User: How does this 64-residue minibinder sit on the bacterial hydrogenase maturation factor HypA?

Target: MRSSARWKRKIIMHEVSIALGMAEELMRIARDNQARKITHIKLKIGKMSGIVTDSLIFAFDAIKSDYPLLSSALISIEEVPLVFKCSQCGENFEEDNLSFSSCPECKSYSLKLVSGEEQHIENVEVEV

Starting design: MVFIDIRPDRSGRYVIAVTSSERPDEVTEITVDTPEDVQRVAAEIAAAALARGDRVRRLLNFLN

Predicted starting complex, target first:
Amino acid sequence: MRSSARWKRKIIMHEVSIALGMAEELMRIARDNQARKITHIKLKIGKMSGIVTDSLIFAFDAIKSDYPLLSSALISIEEVPLVFKCSQCGENFEEDNLSFSSCPECKSYSLKLVSGEEQHIENVEVEV
Amino acid sequence: MVFIDIRPDRSGRYVIAVTSSERPDEVTEITVDTPEDVQRVAAEIAAAALARGDRVRRLLNFLN
């Protein structure tokens, strides 16, 4: 019971910490562009980023009223798939998980991660 | 409403694309070389639109 509650609180604090850092970055962007308000924020979040996207949206919605230029901002998230590139033959392929995989073309286990760990602001729309 | 879309290109320059809700198929693109020129040109476009009574939205795209 208590360990379950600590785990849930720990997950929420992770996304809250990310949302707070994002809000400070967004306020800086808004000031630098003389914005009256931020209207929309688009994020890229990789499938293997360690971020629960619904939790991040909830955290942002909970804190945004404390930031004058964010209070009515809408957030959208593009989830980025897990993609590998084979170091032997150059084949790119998408995977569902991090289990042991080999290149579908040449069977090499020498793979590089191409995408799936993203956690950044792709664009911001402001009203001037 | 006037929309100003600012994005970097692959050559290290910046593209400013201007559209309006009244003529959404008409796009004006301006390429500039420096971040300082981006700010100057975008501010001039915004000021002209605001002076005409238009509202202005800016889309800021980031390289990652």

Model: The structures and outcomes here are all computed predictions, with no binding measurements behind them. The binder's fourth strand runs alongside the target's last strand, with backbone hydrogen bonds from binder V56, R58, L60 and F62 to target V128, V126, V124 and E122, respectively. Binder side chains also reach I29 and N33 on a target helix, while binder R55 and R57 form salt bridges with target E127 and E125. This is the initial working design.

User: Determine whether binding rises after L59H/L60Y.

Model: No, predicted binding falls sharply. Binder L59 originally rests against target N123 and E125, and L60 against target N33. The mutant cannot be placed reliably, and neither replacement can be blamed alone.

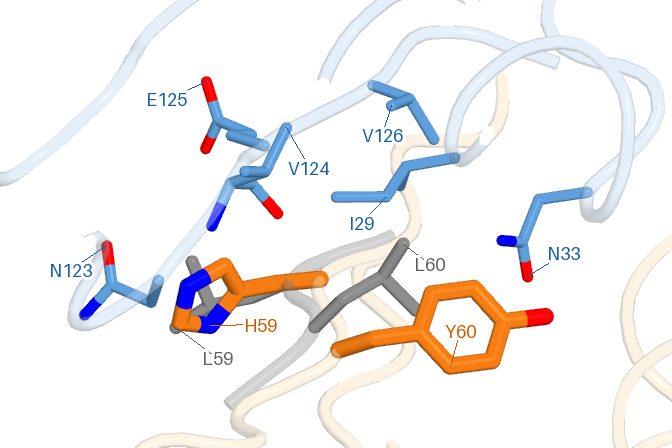
L59H/L60Y overlaid on the earlier pose, with old side chains gray, new ones orange, and target residues including N33, N123 and E125 blue. Only one of the repeated predictions is pictured each time, with dashes for its possible hydrogen bonds; the discussion ignores those that don't recur across predictions.

User: Does R58F bring about stronger binding than that of the working design?

Model: No, modelled binding weakens greatly. Binder R58 hydrogen-bonds to target N33 and lies against V126 and V128. Phenylalanine cannot supply that side-chain bond, but without a dependable pose the cause remains uncertain.

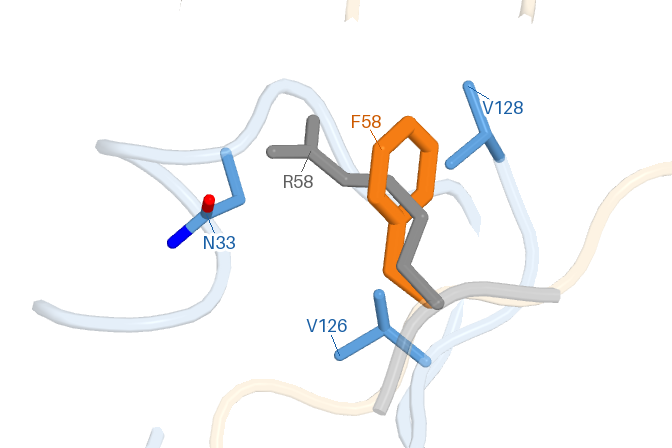
R58F overlaid on the earlier pose, near target N33, V126 and V128.

User: Is the R58Y/L59Y mutant a poorer binder than the working design?

Model: No, it is predicted to be about equivalent, and is not kept. Binder Y58 touches target N33, V126 and V128 without arginine's hydrogen bond to N33. Y59 gives up target N123 but gains a hydrogen bond to E125. A ring can thus fit at 58, at least alongside Y59.

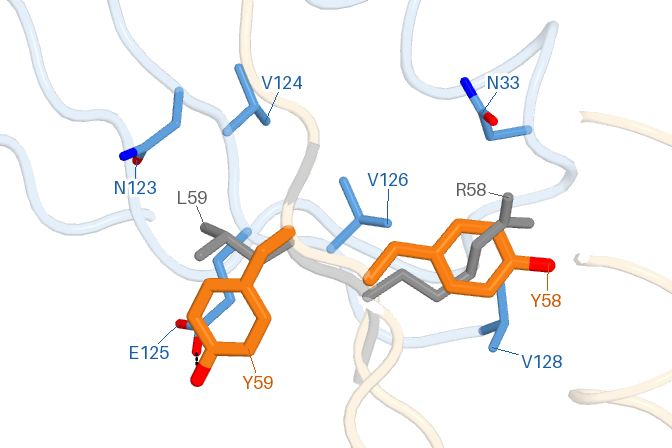
R58Y/L59Y beside target N33, N123, E125, V126 and V128.

User: Determine whether binding rises after L60S.

Model: No, computed binding drops steeply, and the mutant's placement is uncertain. Binder L60 leans on the target helix at N33; small, polar serine probably leaves that space poorly filled.

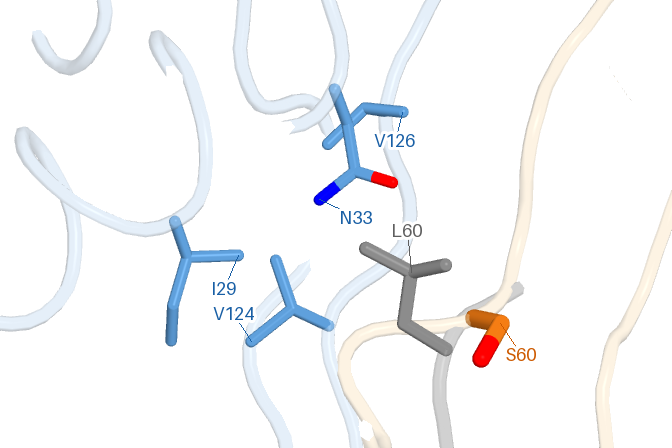
L60S overlaid on the earlier pose, near target I29, N33, V124 and V126.

User: Does R55T/L59K bring about stronger binding?

Model: No, predicted binding roughly matches the working design, which stays. Binder loop position 55 loses its salt bridge to target E127, while K59 keeps leucine's contacts with target N123 and E125. Binder R57 packs less against E125 but gains a bridge to E127, and binder N61 meets N123, perhaps compensating.

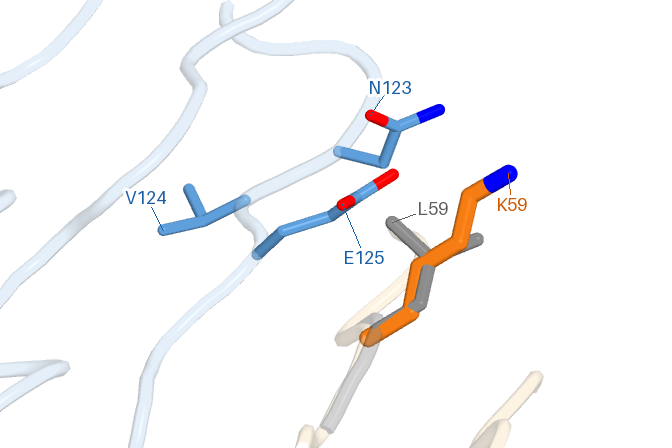
L59K beside target N123, V124 and E125.

User: Is the F62S mutant a poorer binder?

Model: Yes, it is predicted to be poorer, with no trustworthy pose. Binder F62 nestles against target I29, I121, N123 and V124, spanning helix and strand. Serine is presumably too small and polar to cover this largely hydrophobic patch.

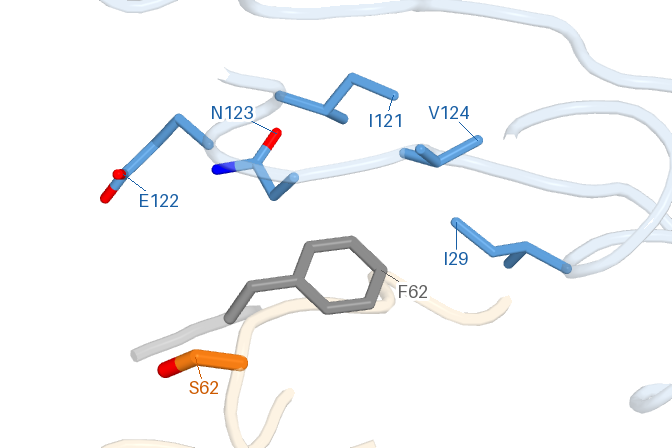
F62S with target I29, I121, N123 and V124.

User: Determine whether binding rises after R58S/L60I.

Model: Yes, predicted binding rises, and this becomes the working design. Binder I60 keeps leucine's contacts and adds target V126. S58 retains only its backbone bond to V126. The binder also loses R55's salt bridge and F62's contact with target V124. Isoleucine's branched shape suits strands and may outweigh these losses, though the replacements are not separated here.

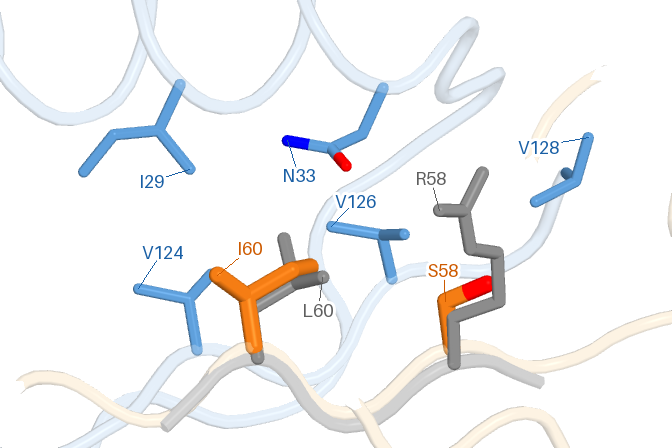
R58S/L60I with target I29, N33, V124, V126 and V128.

User: Does R57N bring about stronger binding than that of the new working design?

Model: No, modelled binding weakens. Binder R57's salt bridge with target E125 becomes a hydrogen bond from neutral asparagine, suggesting that positive charge helps beside this acidic stretch.

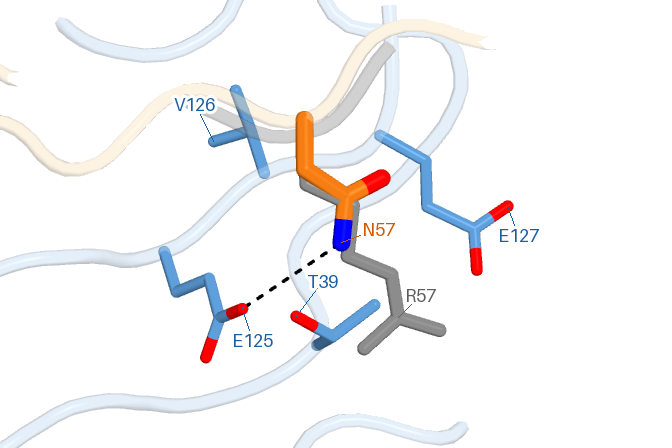
R57N beside target T39, E125 and E127.

User: Is the I60V mutant a poorer binder?

Model: Yes, it is predicted to be far poorer, and cannot be positioned with confidence. Valine keeps the branching but is one carbon smaller, so it may fail to span target N33 and V126 as binder I60 does.

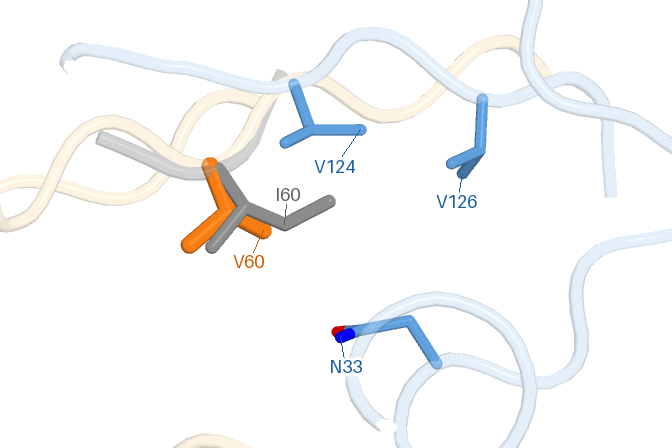
I60V overlaid on the earlier pose, near target N33, V124 and V126.

User: Determine whether binding rises after I6V.

Model: No, computed binding falls. I6, on the binder's first strand, only grazes target N33, and valine makes no lasting contact. So small a loss does not fully explain the result.

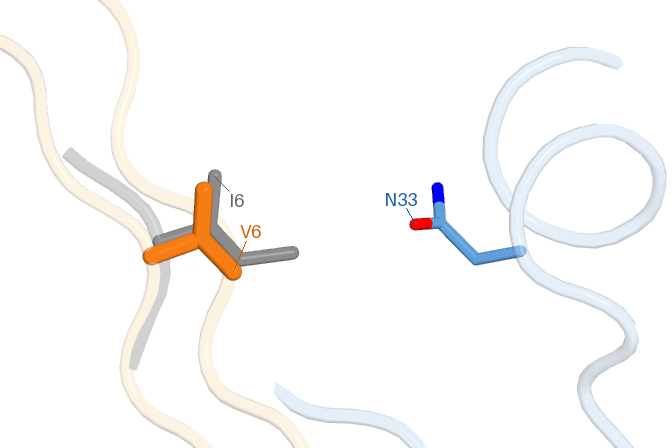
I6V near target N33.

User: Does D9I bring about stronger binding?

Model: No, predicted binding is about level, so D9 stays. Neither residue at this position on the binder's first strand steadily touches the target, although binder R55 regains its salt bridge to target E127.

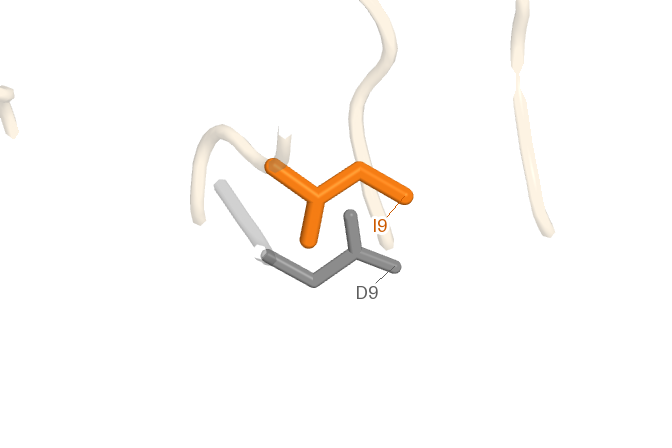
D9I, with no target residue close enough to draw.

User: Is the I60Y mutant a poorer binder?

Model: Yes, it is expected to be much poorer, and no reliable pose emerges. Tyrosine's bulky ring may fit badly where binder I60 meets target N33 and V126.

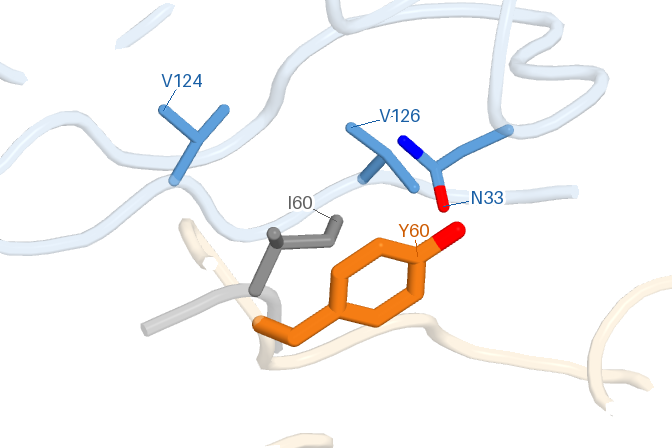
I60Y overlaid on the earlier pose, near target N33, V124 and V126.

User: Determine whether binding rises after S58I.

Model: Yes, modelled binding rises, and S58I joins the working design. Binder I58 keeps the backbone bond and adds side-chain contact with target V126 and V128, plausibly because a hydrophobic branch suits these valines. Binder R55 recovers its bridge to target E127, which binder R57 now touches too.

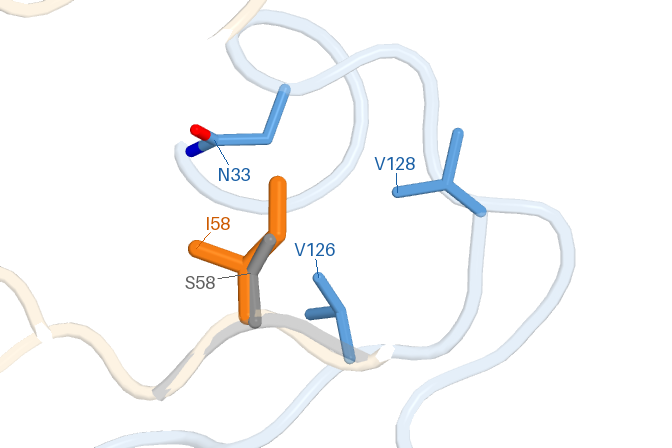
S58I beside target N33, V126 and V128.

User: With I58 in place, does I60Y bring about stronger binding?

Model: No, predicted binding weakens. Binder Y60 keeps the backbone pairing and hydrogen-bonds to target N33, while binder F62 regains target V124. However, position 60 loses target V126, suggesting that this hydrophobic contact is worth more than the added polar bond.

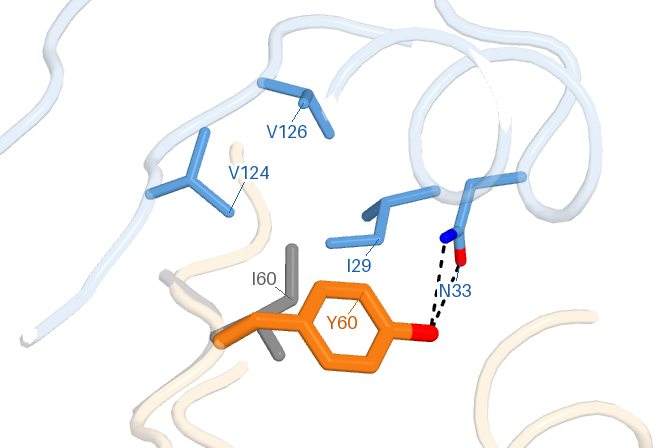
I60Y with target I29, N33, V124 and V126.

User: Is the I60L/N61Y mutant a poorer binder than the working design?

Model: Yes, it is computed to be poorer. Binder L60 loses target V126, and Y61 touches target N123 without asparagine's hydrogen bond. Either loss could be responsible, despite binder F62 regaining target V124.

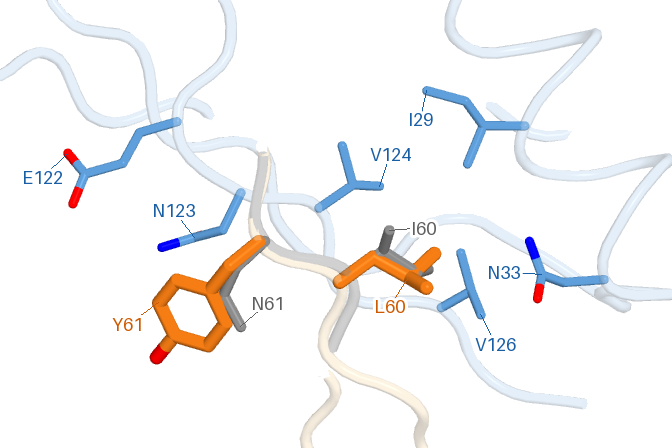
I60L/N61Y near target N33, N123, V124 and V126.

User: Determine whether binding rises after D9I in the current working design.

Model: Yes, predicted binding rises, and the replacement is kept. Binder position 9 has no persistent target contact before or after, so the contacts do not explain why D9I helps with I58 but makes little difference with S58.

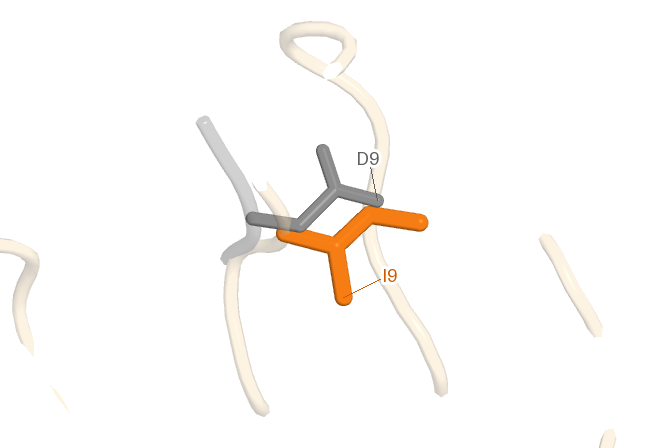
D9I, with no target residue near enough to show.

User: Which design ranks highest overall?

Model: The one carrying D9I/R58I/L60I relative to the start. Its predicted binding is far better, and its interface is modelled with confidence.

Final design: MVFIDIRPIRSGRYVIAVTSSERPDEVTEITVDTPEDVQRVAAEIAAAALARGDRVRILINFLN

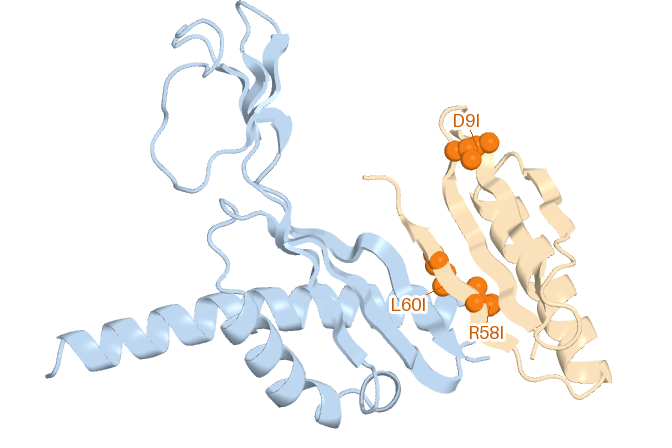
The final complex, with the target pale blue, the binder pale orange and the D9I/R58I/L60I side chains as orange spheres.

User: What does this target want from a binder?

Model: The predictions favor a strand that pairs with the target's last strand through binder positions 56, 58, 60 and 62, with hydrophobic side chains along that face. Binder V56 and I58 cover target V128, I58 and I60 meet target V126, I60 reaches target N33, and F62 covers target I29 and I121.

On the other face, they favor binder R57 beside target E125 and E127. Binder N61 hydrogen-bonds to target N123, though its contribution is not isolated, and positions 55 and 59 appear more tolerant. On the binder's first strand, isoleucine is preferred at 6 and, with I58 present, at 9, for unclear reasons.

The replacements to avoid are serine, valine or tyrosine at binder position 60, serine at 62, asparagine at 57 and, at least in the starting design, phenylalanine at 58. Position 60 looks especially demanding: the predictions favor a medium-sized aliphatic side chain there, and losing even one carbon is costly.